The target is a glyoxalase-like domain-containing protein from Gordonia amarae, or possibly one domain of it.

Target sequence: MLELTDPEQKIQADDVRRTAEFWSAALGLSVSEAGDGAAALFDERHTVRMTVYPEQVGRQTLSKDTPIELRAYDTQDVVAAVERLTALGAGPLVGDSYPAHPGHASLTDPAGNVVSIRSALPAKPQ

Starting minibinder sequence: MRRRLIVRVELRDPDDPDSYVVIRLYEDEDGRLFIMILILDSDDEVSVRWRRLTREEFERLARRLEELRRAQ

Predicted starting complex, target first:
Amino acid sequence: MLELTDPEQKIQADDVRRTAEFWSAALGLSVSEAGDGAAALFDERHTVRMTVYPEQVGRQTLSKDTPIELRAYDTQDVVAAVERLTALGAGPLVGDSYPAHPGHASLTDPAGNVVSIRSALPAKPQ
Amino acid sequence: MRRRLIVRVELRDPDDPDSYVVIRLYEDEDGRLFIMILILDSDDEVSVRWRRLTREEFERLARRLEELRRAQ
């Protein structure tokens, strides 16, 4: 199971519904309208875990430099997450490379936000 | 945009089963054809690359990958 490491993640998207549907499927979260075109994603305990805001034309109000951090159990679950998220609509990383680390993968959500997936377990001993 | 998986092949190193390559052929909603290559290397690093394919390339790869998948 993939989990957000942040207690509440805020992101922007030009297509709020499409991006919210992606994260709803990826994390098993429910979606509700949050006003002004935003969507809130919440868990079974009714805690908001993510809010997707519309982008302003020509300017973003939230930084895209900070990745959306996800945790998987081990490296094989990181790989499985990459496959599943790609099927749901995740894309390749664009622009400068991020540092490579064992047990780690990066991709983008449908809005172009960077997604970092890390294993909770240390790299395998060799 | 959701993608339809057409072929998936996993190639594992028989001496290190945690090191492997996944090859996926898929078609998006606009009919574009792609290959995706996912690699878990011996350093536990994960990489993902994909490229657009012509129809001819896709069909040739699909046949070859299906043969490989069935041989597993």
């Amino acid at each position: 199971m993939l989990e957000l490491t942040d207690p509440e993640q805020k992101i922007q998207a030009d297509d709020v519904r499409r991006t919210a549907e992606f994260w709803s499927a990826a994390l098993g979260l429910s979606v509700s309208e949050a006003g002004d075109g935003a969507a809130a994603l919440f868990d079974e305990r009714h805690t908001v875990r993510m809010t997707v805001y519309p982008e302003q034309v020509g300017r973003q109000t939230l930084s895209k430099d900070t990745p959306i951090e996800l945790r998987a159990y081990d490296t094989q679950d990181v790989v499985a997450a990459v496959e599943r998220l790609t099927a749901l609509g995740a894309g390749p990383l664009v622009g400068d490379s991020y540092p490579a680390h064992p047990g780690h993968a990066s991709l983008t959500d449908p809005a172009g936000n960077v997604v970092s997936i890390r294993s909770a377990l240390p790299a395998k001993p060799q | 945009m959701r993608r339809r998986l057409i072929v998936r092949v996993e190639l594992r190193d028989p001496d290190d089963p945690d090191s492997y390559v996944v090859i996926r052929l898929y078609e998006d909603e606009d009919g574009r054809l792609f290959i995706m290559i996912l690699i878990l290397d011996s350093d536990d690093e994960v990489s993902v690359r994909w490229r657009r394919l012509t129809r001819e390339e896709f069909e040739r790869l699909a046949r070859r990958l299906e043969e490989l998948r069935r041989a597993q």

All structures and binding outcomes here are predictions, with no affinity measurements behind them.

Problem: What happens when the starting binder receives E45G?

Solution: Predicted affinity is essentially unchanged. E45, on the binder's fourth strand, rests against target P102, whereas glycine only grazes that area. Binder D44 loses its backbone hydrogen bond to target G103, while binder V46 gains contact with target V78. The glutamate side chain seems to contribute little. The starting binder remains the working design.

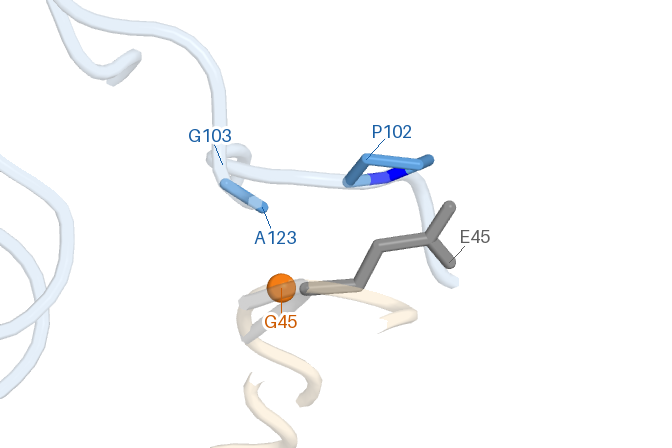
E45G near target P102, G103 and A123, with the old binder laid onto the new pose; in close-ups the old side chain is gray, the new one orange and target residues blue. Only one of the repeated predictions is pictured each time, with dashes for its possible hydrogen bonds; a bond that most other predictions lack is treated as absent in the text.

Problem: How does the working design respond to R2L+V22S?

Solution: The pair is computed to be strongly unfavorable and is dropped. Before the change, binder loop residue R2 only brushes target A25, A87 and L88, and V22, on the second strand, hardly reaches target E83. The model cannot place the variant reliably, and such faint contacts do not explain the loss. Serine may support the strand less well than valine, but neither substitution is tested alone.

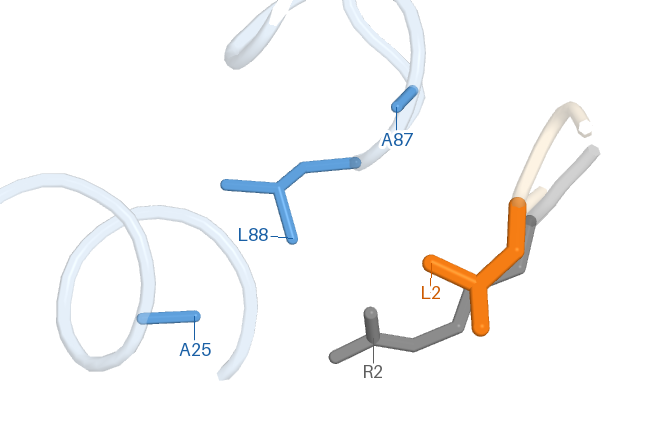
R2L with target A25, A87 and L88.

Problem: What is the effect of R3M+L38N+V48L?

Solution: Predicted affinity falls sharply, so none is kept. In the working design, loop residue R3 hydrogen-bonds to the backbone of target T86 and A90. Binder L38, on the third strand, covers target V79 and V82, and binder V48, on the fourth, also meets V82. The variant has no dependable placement. Methionine cannot make arginine's side-chain hydrogen bonds, and asparagine brings a polar group to a hydrophobic patch, so there is more than one plausible cause.

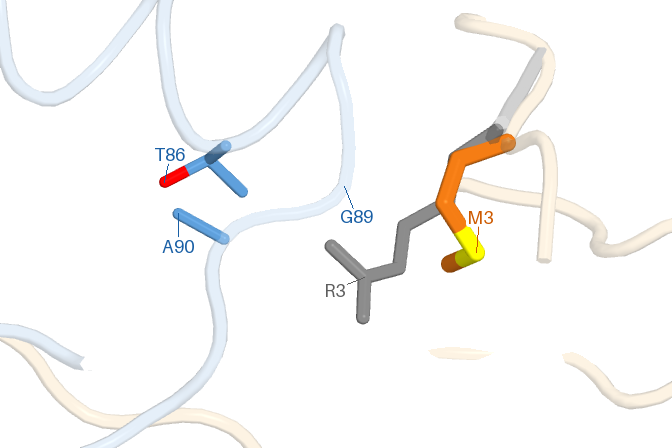
R3M with target T86, G89 and A90, the variant laid onto the earlier design's pose.

Problem: How does R2V+Y20H compare with the working design?

Solution: It is less likely to bind, by the model, and is set aside. Binder R2 is peripheral, but Y20, on the second strand, lies against target V79. A smaller, more polar histidine may cover that valine less well, though the variant's position is too uncertain to confirm this.

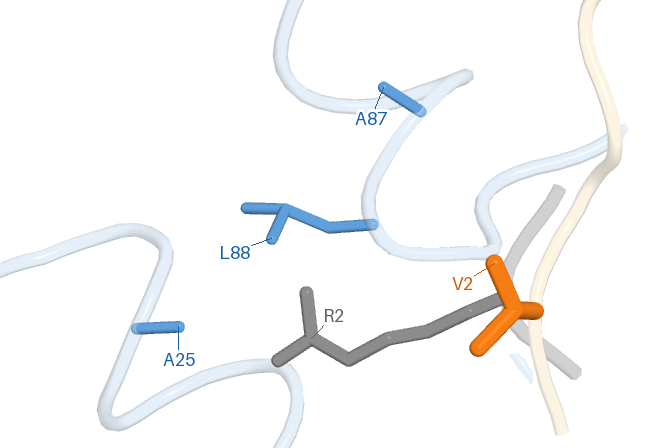
R2V with target A25, A87 and L88.

Problem: What follows from R2H+V22A+L40F?

Solution: The combination is predicted to destabilize the complex greatly and is discarded. Of the original binder residues, only L40, on the third strand, makes substantial contact, with target T75. Phenylalanine could crowd that spot, or alanine could weaken the binder's sheet. With no trustworthy model of the bound variant, both remain guesses.

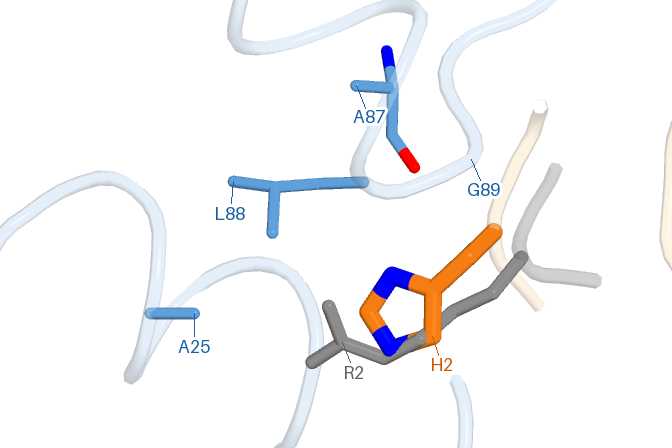
R2H with target A25, A87, L88 and G89.

Problem: What does D44K do on its own?

Solution: It is expected to reduce affinity, and the working design keeps aspartate. Binder D44, on the fourth strand, contacts target T75 and K124 and shares a backbone hydrogen bond with target G103. The lysine variant cannot be positioned with confidence. Placing a long, positive side chain beside target K124 may cause repulsion.

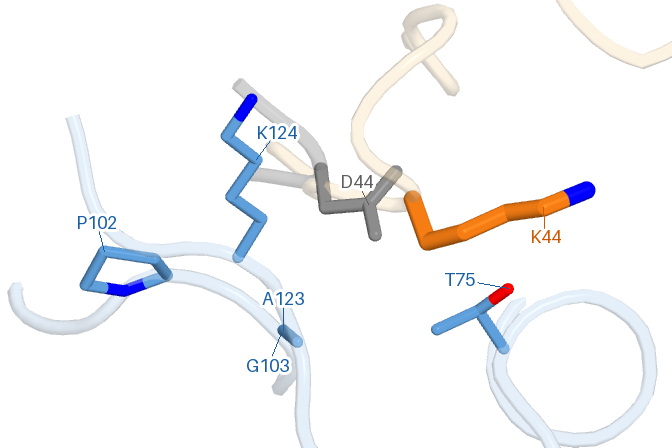
D44K with target T75, P102, G103, A123 and K124.

Problem: How does the binder fare with L38I+E45Y?

Solution: Predicted affinity rises sharply, and this becomes the working design. Binder I38 retains leucine's contacts with target V79 and V82 and adds E83. Binder Y45 spreads across target A100, H101 and P102, where glutamate reached only P102. A broad aromatic ring plausibly suits this loop, and isoleucine is well suited to strands, but their contributions cannot be separated. The gain comes despite binder R3 losing its hydrogen bond to target T86.

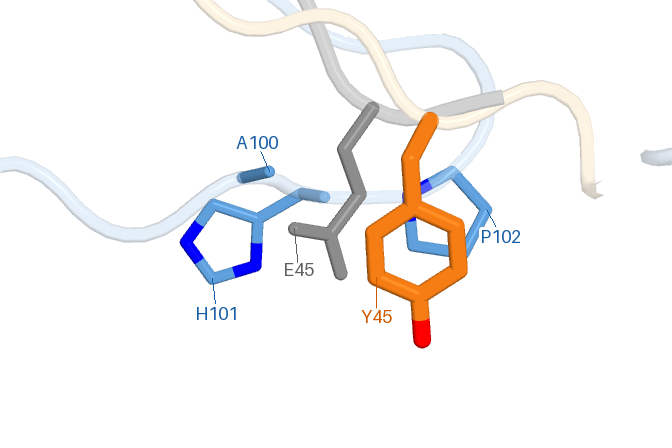
E45Y with target A100, H101 and P102.

Problem: What happens with R3N in this background?

Solution: It is computed to be strongly favorable and is carried forward. Binder R3 touches target G89 and hydrogen-bonds to the backbone of A90. Asparagine keeps both interactions and restores the bond to the target's T86 backbone. Its short amide probably fits this end of the target helix with less flexibility to give up than arginine. Elsewhere, binder L40 gains contact with target Q76, and binder D44 hydrogen-bonds to the backbone of target K124.

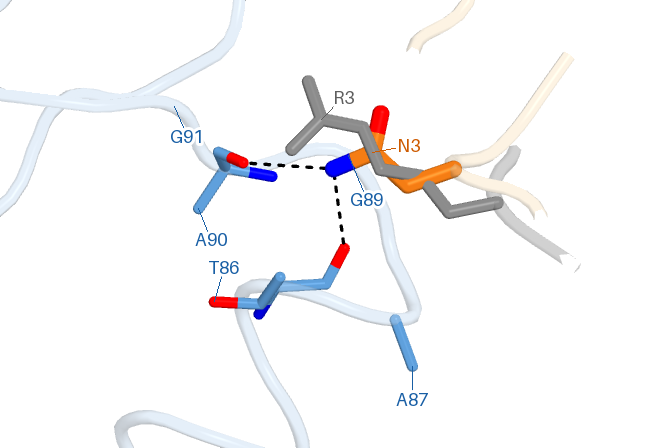
R3N with target T86, A87, G89, A90 and G91.

Problem: What comes of V46I+W50F+R51K, all on the binder's fourth strand?

Solution: The set is computed to be about neutral and is not adopted. Binder I46 adds target T75, V78 and G103 to valine's contact with V79, keeping a backbone hydrogen bond to target H101. Binder F50 holds target P92 and L107 but loses tryptophan's contact with G91, and binder L40 lets go of target Q76. Neither residue at binder position 51 engages the target consistently. Gains and losses may cancel.

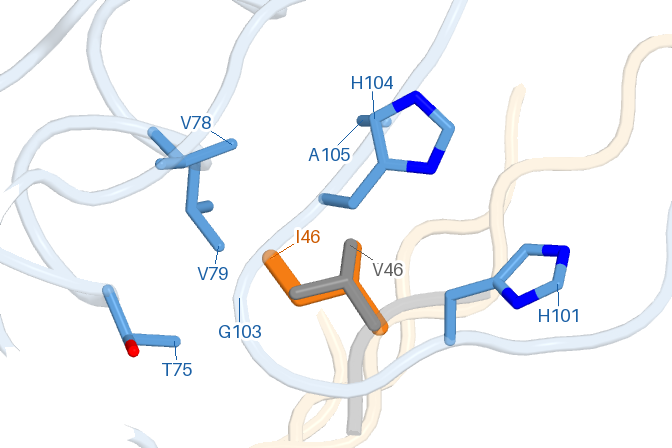
V46I with target T75, V78, V79, H101, G103, H104 and A105.

Problem: How does M1S+R2P+F34W affect the complex?

Solution: It is predicted to stabilize the complex and becomes the working design. Binder S1 only skims target R18, losing the backbone hydrogen bond M1 made there. Binder P2 meets target L88 as arginine did, and W34, on the third strand, meets target P92 as phenylalanine did. These contacts do not account for the improvement. Proline might stiffen the binder's N-terminus, but no substitution can be credited individually.

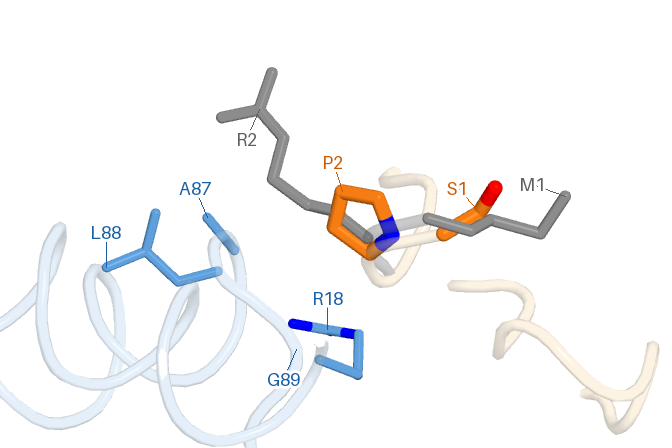
R2P and M1S with target R18, A87, L88 and G89.

Problem: What is the result of R8H+W50F?

Solution: Predicted affinity falls steeply, and the pair is rejected. R8, on the binder's first strand, forms a salt bridge with target E83, which the shorter, mostly neutral histidine scarcely reaches. Binder I38 also loses E83, although binder R24 gains a hydrogen bond to its backbone. Binder F50 trades target L93 for G91 while keeping P92 and L107. Because W50F also appears in an earlier neutral combination, the lost salt bridge is the likelier cause, though it is not isolated.

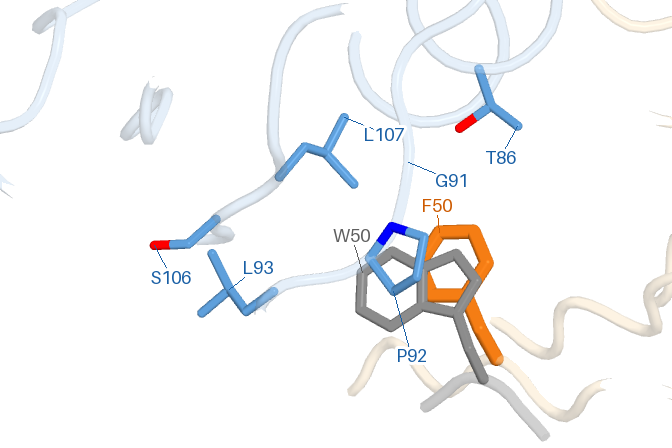
W50F with target T86, G91, P92, L93, S106 and L107.

Problem: What does W34M do to the working design?

Solution: Predicted affinity holds about level, and W34 stays. Methionine gives up tryptophan's contact with target P92, while binder M36 gains one with target V82. The ring at position 34 therefore seems dispensable, which cautions against crediting it with the earlier gain.

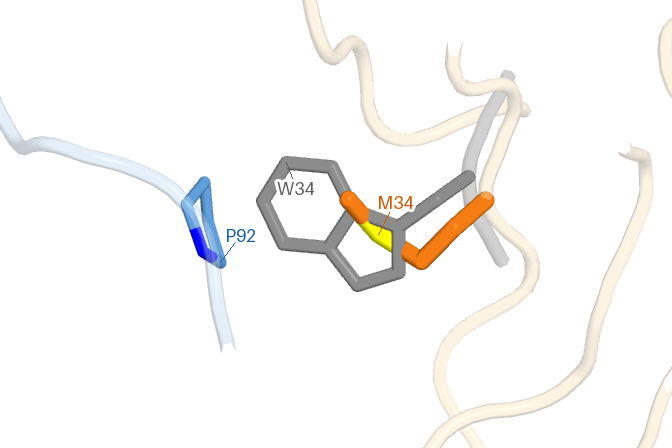
W34M with target P92.

Problem: What is the outcome of D44G+S47G+W50F?

Solution: The trio is expected to reduce affinity and is left behind. Binder G44 preserves the backbone hydrogen bond to target G103 but loses aspartate's contact with T75. Binder S47 has no persistent partner, and glycine there just brushes target Y98 and P99. Binder F50 again exchanges target L93 for G91. New contacts from binder S1, P2 and V46 do not compensate. Two glycines may make the fourth strand too flexible.

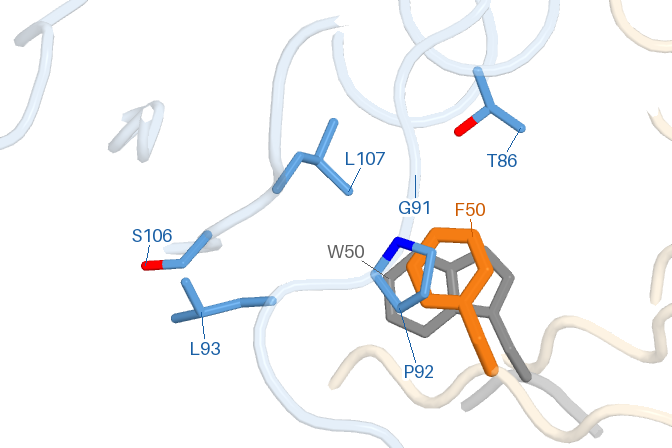
W50F with target T86, G91, P92, L93, S106 and L107.

Problem: How does the working design take W34F+L40R?

Solution: The variant is less likely to bind, by the model, and is not kept. Binder F34 retains only a trace of the contact with target P92. Binder R40 still meets target T75 and Q76 but loses leucine's contact with V79, as does binder V46, despite some gains elsewhere. Since position 34 tolerates methionine, the more probable cause is arginine leaving the hydrophobic V79 less well covered.

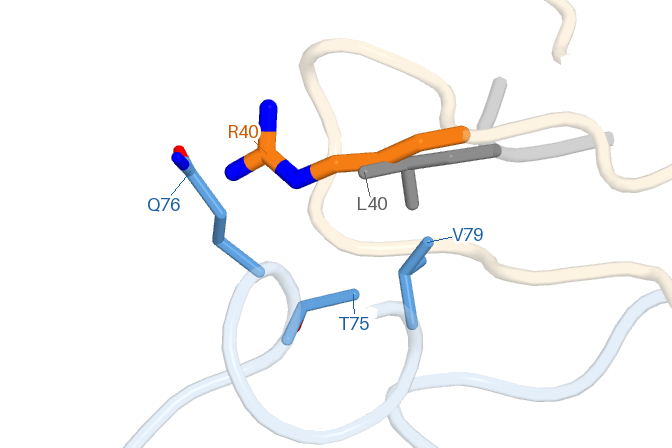
L40R with target T75, Q76 and V79.

Problem: What changes with D18T+Y26Q?

Solution: The pair is expected to leave affinity much the same, so the working design stands. In a binder loop, D18 hydrogen-bonds to target Q76, whereas threonine leans against target A123. On the binder's second strand, glutamine largely gives up Y26's contact with target T86, but binder N3 and W50 now press against T86, and W50 also reaches target G91. These neighbors may make up the difference.

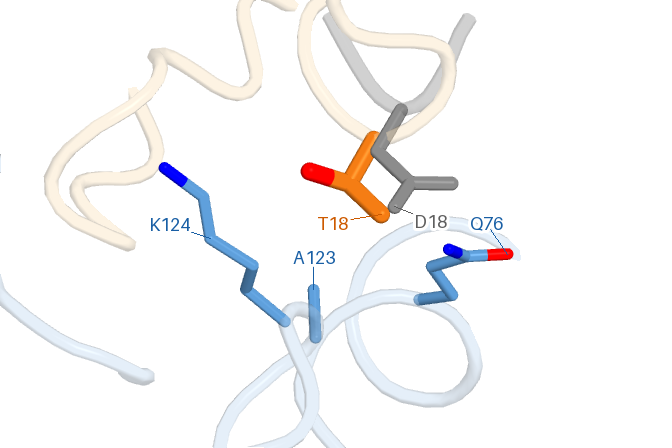
D18T with target Q76, A123 and K124.

Problem: What does S1W do at the binder's N-terminus?

Solution: It is computed to be roughly neutral, and serine stays. Binder S1 hardly contacts target R18, while tryptophan settles against target L88. An extra hydrophobic contact at a probably mobile chain end appears to add little.

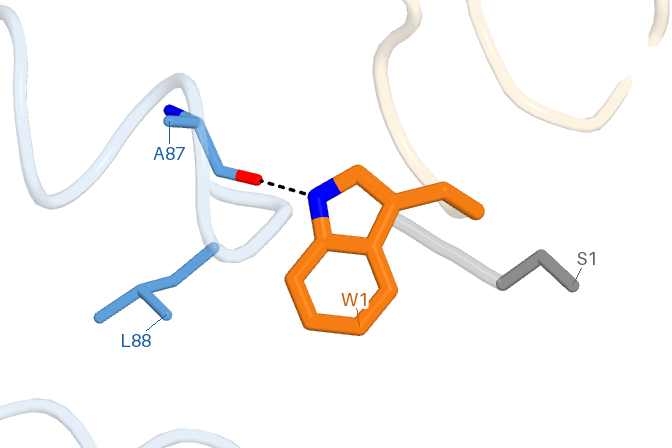
S1W with target A87 and L88.

The best design overall carries M1S+R2P+R3N+F34W+L38I+E45Y. Its modelled interface is confident, and its predicted affinity is far above that of the starting binder.

Final sequence: SPNRLIVRVELRDPDDPDSYVVIRLYEDEDGRLWIMIIILDSDDYVSVRWRRLTREEFERLARRLEELRRAQ

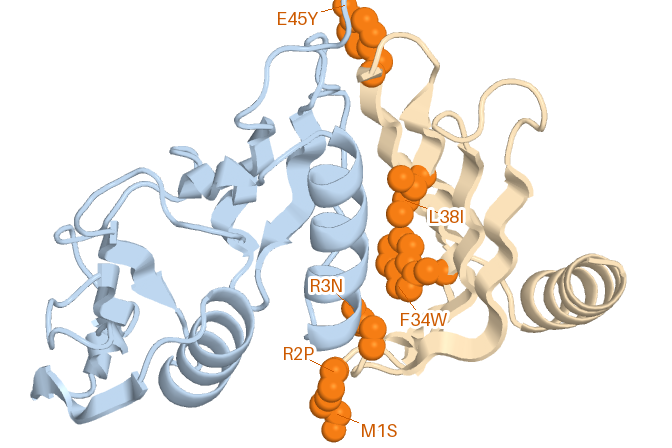
The whole final complex, with the target pale blue, the binder pale orange and side chains that differ from the start as orange spheres.

The predictions favor a binder sheet that covers the target helix from T75 to T86 with largely nonpolar side chains. Binder Y20, I38, L40 and V46 surround target V79, while binder V48 meets target V82 and binder M36 meets target T86. On the flanks, they favor aromatic rings: binder Y45 against target A100 through P102, and binder W50 against target P92, L93 and L107, although phenylalanine at 50 is tolerated in one combination.

Among polar contacts, the clearest predicted preference is asparagine at binder position 3, hydrogen-bonding to the backbone of target T86 and A90. The models also support keeping binder R8, which joins binder R24 in salt bridges to target E83, and binder D44, beside target T75 and G103. Binder positions 1 and 34 appear permissive, as may 18 and 26.

The predictions argue against lysine at binder position 44. Less certainly, because these substitutions come in combinations, they disfavor polar or charged replacements at 20, 38 and 40, small residues at 22, glycines at both 44 and 47, and giving up the positive charge at 8.